Exposed carboxylates lie right beside hydrophobic side chains at this site on a HicB family antitoxin from Acidobacteriota. A binder must cover the greasy surface without leaving the neighbouring charges stripped of water and unpaired.

Target sequence: MNNLMNYKGFTAKIEFSADDNVFVGRLIGIDDIVMFEAETVEGLNNALQEAVDFHIEVCAKTGKKVKKSYSGKLLFRLPDKLHAAIAEAAARHGKSINEWGREIFETAVKK

Starting antibody Fv: VH: QVQLVQSGAEVKKPGASVKVSCKAFGYTFTDYGIHWVRQAPGQGLEWVGWITIRSGRTNYAQKFQGRVTMTRDTSISTAYMELSRLRSDDTAVYYCAREDMIKRKLDIWGQGTMVTVSS VL: DIQMTQSPSSVSASVGDRVTIACRASESVDGGVNWYQQRPGKAPQLLIYAIVFLQSGVPSRFSGSGSGTDFTLTINSLQPEDFATYYCQQSFNETWTFGGGTKLEIK

All structures and binding effects described here were computed, not measured. Numbering runs sequentially along each chain. Antibody residues are marked heavy or light, and all others belong to the target.

The first step was heavy Ile102Phe/Lys103Leu, in CDR-H3, where the isoleucine rested on Ala51 and the lysine on Phe54 of a target helix. This variant was predicted to fall far short of the starting design. It could not be placed reliably on the target, so crowding by the larger ring and loss of the positive charge were only possible causes.

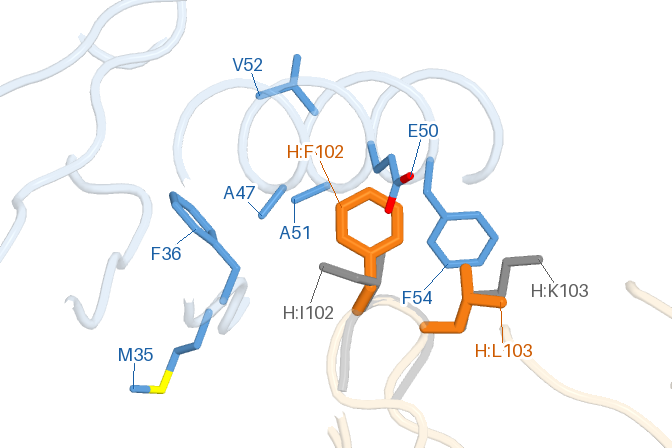
Heavy Ile102Phe/Lys103Leu overlaid on the earlier pose near Glu50, Ala51 and Phe54, with old side chains gray, new ones orange and target residues blue. In every panel, a dashed line is a polar contact in that particular model; the discussion ignores those that don't recur across predictions.

Next, heavy Ser55Arg came with light Asp30Leu/Tyr49Trp/Phe53Trp. The serine had hydrogen-bonded to Glu37, the aspartate had grazed Asp32 and Lys64, the tyrosine had met Phe54, and the phenylalanine had covered Glu57, Val58 and Lys61. For this variant, predicted binding deteriorated sharply. No dependable pose emerged, perhaps because every swap added bulk.

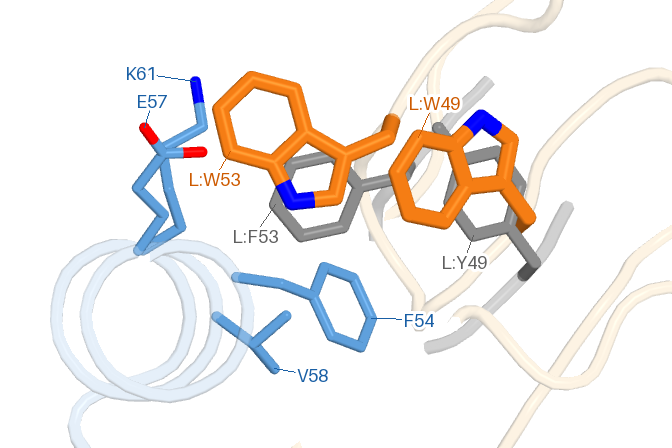
Light Tyr49Trp/Phe53Trp beside Phe54, Glu57, Val58 and Lys61.

Heavy Met101Ile and light Phe92His replaced a methionine that brushed Met35 and Glu37 and a ring lying against Asp31 and Asp32. These swaps yielded a modelled binder about equivalent to the start and were not kept. Both new residues made only faint contact, and heavy Arg104 lost its hydrogen bond to the Ile33 backbone.

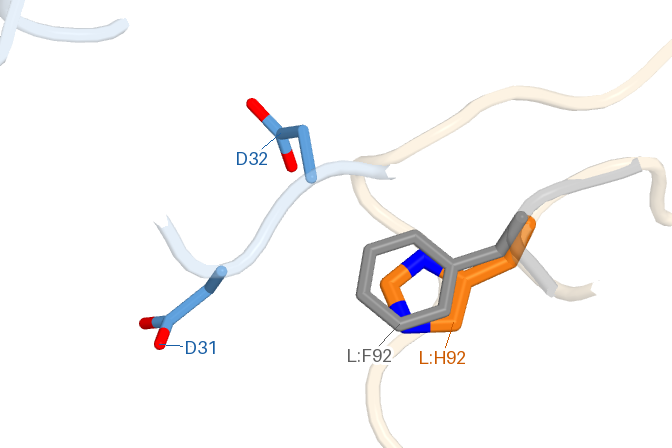
Light Phe92His beside Asp31 and Asp32.

Heavy Thr52Tyr/Ser55His/Arg104Ala was combined with light Val52His. The threonine and serine had hydrogen-bonded to Glu37, the arginine had held Ile33, and the valine had touched Lys61 and Thr62. Incorporating these swaps was predicted to reduce affinity greatly, leaving no trustworthy pose. Rings may have fitted poorly where small hydroxyl side chains had met the carboxylate.

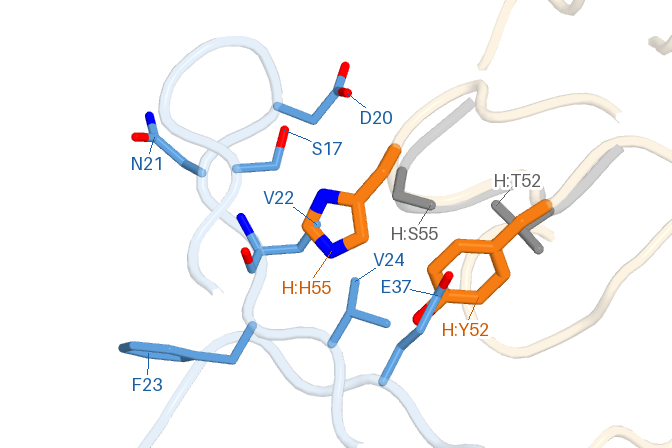
Heavy Thr52Tyr/Ser55His overlaid on the earlier pose near Val22, Val24 and Glu37.

Heavy Arg57Met/Met101Ile and light Glu94Leu altered marginal contacts: the arginine with Val24, Met35 and Glu37, the methionine with the latter two, and the glutamate with Arg26 and Met35. The variant outperformed the start in predicted binding and became the best design so far. Heavy Met57 settled on Val24 and light Leu94 on Ile33, although heavy Arg104 lost its bond to the Ile33 backbone. Nonpolar side chains probably suited this hydrophobic patch better than charges had.

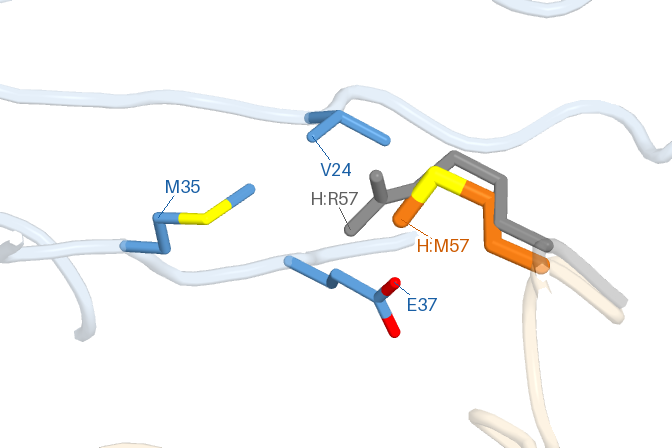
Heavy Arg57Met beside Val24, Met35 and Glu37.

On that background came heavy Arg54Phe and light Gly31Tyr. The arginine had lain along Val22, Ala38 and Glu39, forming a salt bridge with the last, while the glycine skimmed Val58. Computed binding deteriorated severely, with no reliable placement. Either the missing charge or a ring forced into a glycine's space could have been responsible.

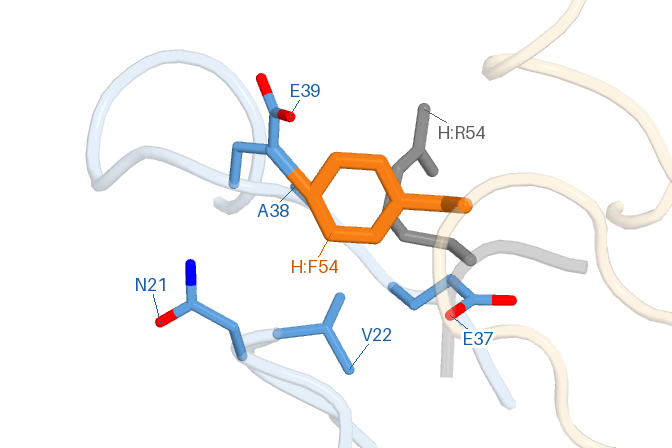
Heavy Arg54Phe beside Val22, Glu37, Ala38 and Glu39.

Heavy Arg104Val was joined by light Asp30Lys/Asn93Arg. The arginine and asparagine had only just reached Ile33, and the aspartate had leaned on Lys64. The swaps yielded a much looser predicted binder whose position was uncertain. Repulsion between the new lysine and Lys64 may have contributed.

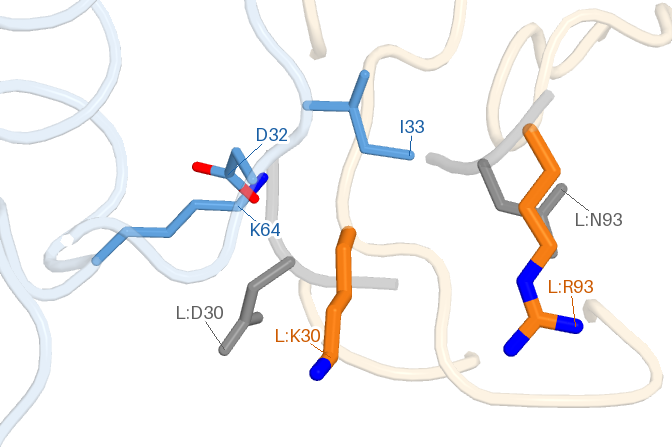
Light Asp30Lys/Asn93Arg near Asp32, Ile33 and Lys64.

Heavy Lys103Arg and light Asn93Thr changed the lysine on Phe54 and the asparagine at the edge of Ile33. Incorporating them boosted predicted affinity, and both were carried forward. Heavy Arg103 kept the Phe54 contact and added a salt bridge to Glu50, while light Phe92 closed against Asp32. Light Thr93 remained peripheral, so arginine's longer reach seemed the likelier explanation, though it was not tested alone.

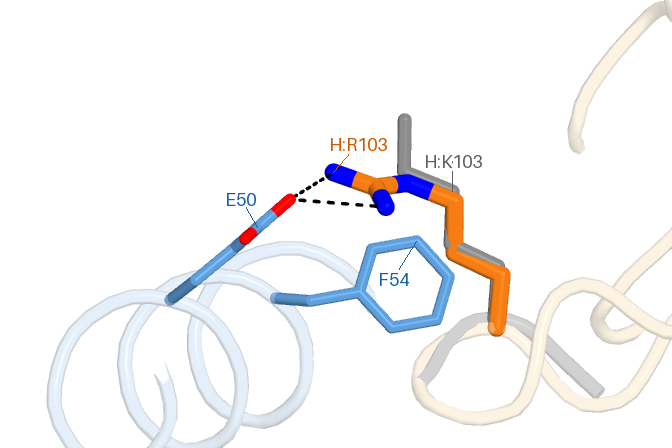
Heavy Lys103Arg beside Glu50 and Phe54.

Heavy Ile102Asn and light Ile51Asn/Phe53Arg all faced the helix. The heavy isoleucine had touched Glu50 and Ala51, the light one Thr62, and the ring Phe54, Glu57, Val58 and Lys61. This variant was predicted to underperform the best design so far by a wide margin. No credible pose was found, plausibly because polar groups had replaced so much hydrophobic packing.

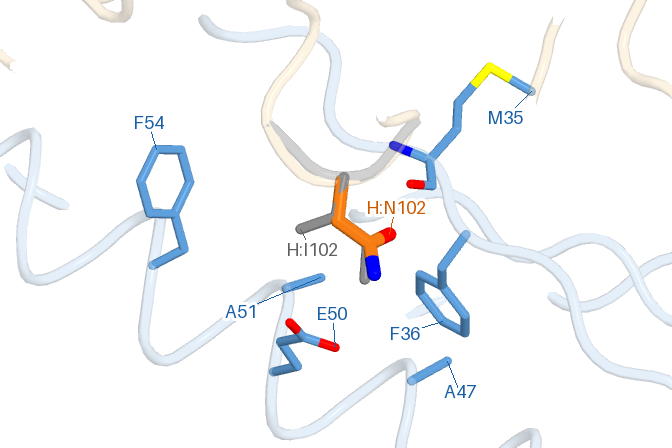
Heavy Ile102Asn near Phe36, Glu50, Ala51 and Phe54.

Heavy Arg103Gly and light Gly31Glu exchanged the arginine spanning Glu50 and Phe54 and the glycine near Val58. Modelled binding deteriorated steeply, and the complex was poorly defined. Glycine could supply neither the salt bridge nor the side-chain packing, and an added carboxylate may have been unwelcome on this acidic surface.

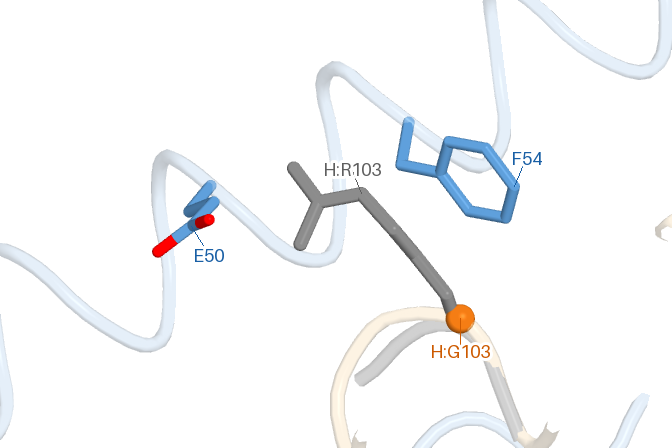
Heavy Arg103Gly overlaid on the earlier pose beside Glu50 and Phe54.

Another step paired heavy Thr30Lys with light Asp30Gly/Gly31Ser/Phe92His. The threonine had lacked a steady partner, the aspartate had hydrogen-bonded through its backbone to Lys64, the glycine had grazed Val58, and the ring had rested on Asp32. The swaps yielded a tighter predicted binder and were kept. Heavy Lys30 formed a salt bridge with Glu39, and light Ser31 hydrogen-bonded to Asp32 through both backbone and side chain. These gains apparently outweighed fainter contacts at light Gly30 and His92 and the parting of light Ala50 from Val58.

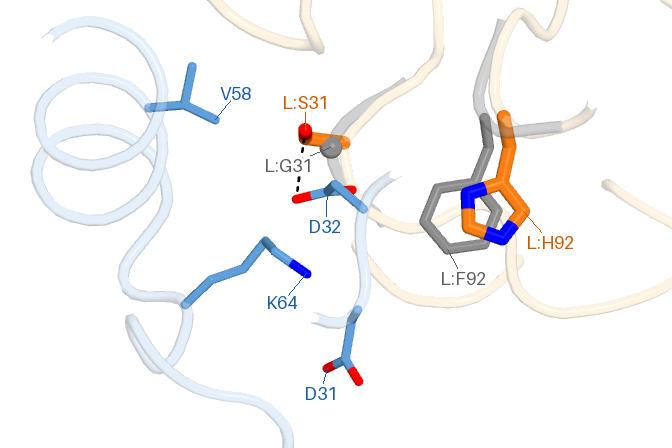
Light Gly31Ser/Phe92His near Asp31, Asp32, Val58 and Lys64.

Heavy Glu99Met and light Val29Ile involved a glutamate with no lasting target contact and a valine that scarcely reached Asp32. Incorporating them raised computed affinity, giving a new best design so far. Heavy Met99 found no steady partner and light Ile29 merely brushed Lys64, so their own contacts did not explain the gain. Elsewhere, heavy Met57 met Met35 and heavy Arg104 formed a salt bridge with Asp32, suggesting an indirect effect on the loops.

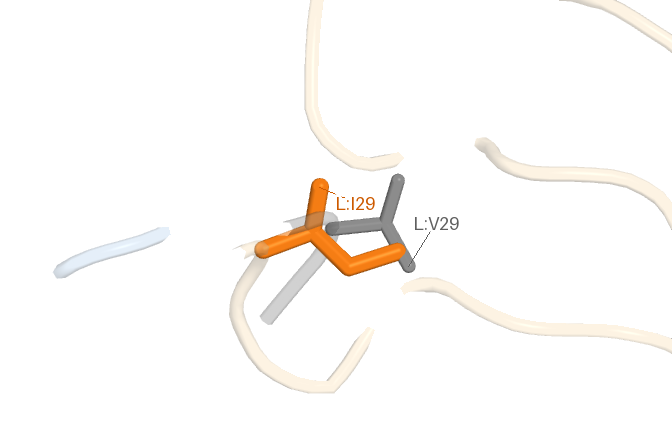
Light Val29Ile, with no target residue near enough to draw.

Light Gly30Arg/Leu94Glu replaced a glycine hovering near Asp31, Asp32 and Lys64 and the leucine covering Ile33 and Met35. The variant underperformed the best design so far in predicted binding. Yet light Arg30 paired with Asp32 and bonded to the Lys65 backbone, and light Glu94 paired with Arg26. The new salt bridges perhaps failed to repay lost packing on Met35, Val22 and Glu37.

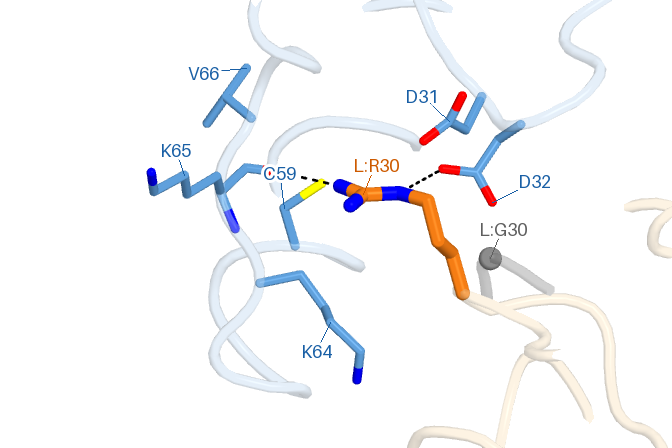
Light Gly30Arg near Asp31, Asp32, Lys64 and Lys65.

Heavy Thr52Lys and light Phe53Glu changed the threonine bonded to Glu37 and the ring lying across the helix. For this variant, predicted binding deteriorated greatly. Heavy Lys52 formed a salt bridge with Glu37 and light Glu53 with Lys61, but the new glutamate also sat close to Glu57. That repulsion, with packing lost on Val22, Met35 and Asp32, probably cost more than the pairs returned.

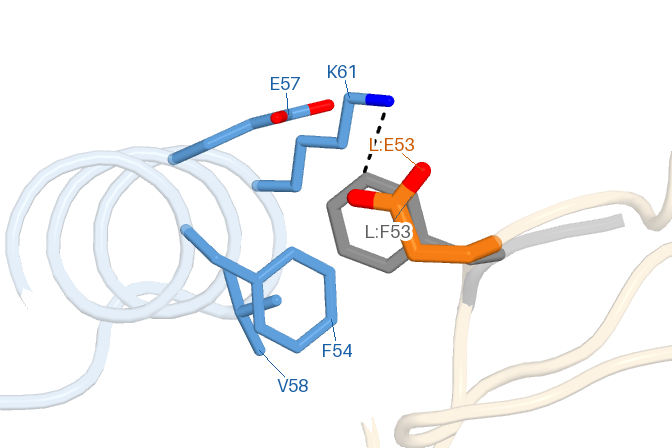
Light Phe53Glu beside Phe54, Glu57, Val58 and Lys61.

Heavy Met57Lys came with light Gly30Ser/His92Tyr/Leu94Asp. The methionine and leucine had shared Met35, the glycine had remained peripheral, and the histidine by then hydrogen-bonded along Asp31, Asp32 and Ile33. The swaps yielded a looser modelled binder. Light Ser30 bonded to Asp32 and Lys64, but light Tyr92 lacked the histidine's hydrogen bonds, and heavy Lys57 and light Asp94 largely disengaged. Charges again seemed ill suited to the hydrophobic patch.

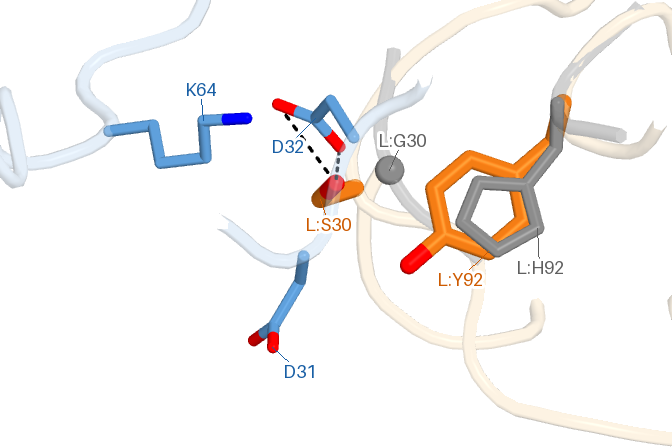
Light Gly30Ser/His92Tyr near Asp31, Asp32 and Lys64.

Heavy Arg103Phe and light Ala50Asn replaced the arginine on Glu50 and Phe54 and an alanine tucked against Phe54 and Val58. Incorporating them reduced predicted affinity. Both new residues still touched Phe54, but the Glu50 salt bridge and the alanine's Val58 contact were gone, which likely explained the decline.

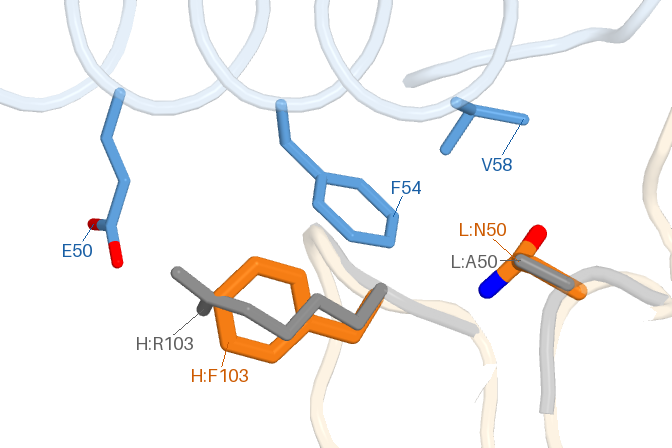
Heavy Arg103Phe and light Ala50Asn beside Glu50, Phe54 and Val58.

The best design overall carried heavy Thr30Lys/Arg57Met/Glu99Met/Met101Ile/Lys103Arg and light Val29Ile/Asp30Gly/Gly31Ser/Phe92His/Asn93Thr/Glu94Leu. It was predicted to bind far better than the start, through a confidently modelled interface.

Final sequence: VH: QVQLVQSGAEVKKPGASVKVSCKAFGYTFKDYGIHWVRQAPGQGLEWVGWITIRSGMTNYAQKFQGRVTMTRDTSISTAYMELSRLRSDDTAVYYCARMDIIRRKLDIWGQGTMVTVSS VL: DIQMTQSPSSVSASVGDRVTIACRASESIGSGVNWYQQRPGKAPQLLIYAIVFLQSGVPSRFSGSGSGTDFTLTINSLQPEDFATYYCQQSHTLTWTFGGGTKLEIK

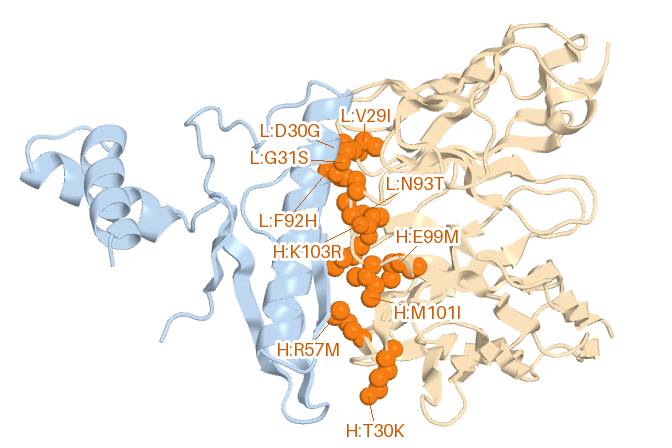
The final complex, with the target pale blue, the binder pale orange and side chains that differ from the start as orange spheres.

For this target, the predictions favor giving each carboxylate a partner of suitable size. That means positive side chains at heavy 30 and 54 for Glu39, arginine at heavy 103 for Glu50, and small hydroxyl residues at heavy 52 and 55 for Glu37. Around Asp32, they favor heavy Arg104 together with the hydrogen bonds of light Ser31 and His92.

Between the charges, they favor nonpolar cover: heavy Met57 and light Leu94 over the Ile33 and Met35 patch, and heavy Ile102 with light Tyr49, Ala50, Ile51, Val52 and Phe53 along the helix. They disfavor enlarging snug contacts, making hydrophobic contacts polar, and gaining a salt bridge at the expense of packing or next to a like charge. Because the swaps always came in groups, each preference at a single position remains an inference.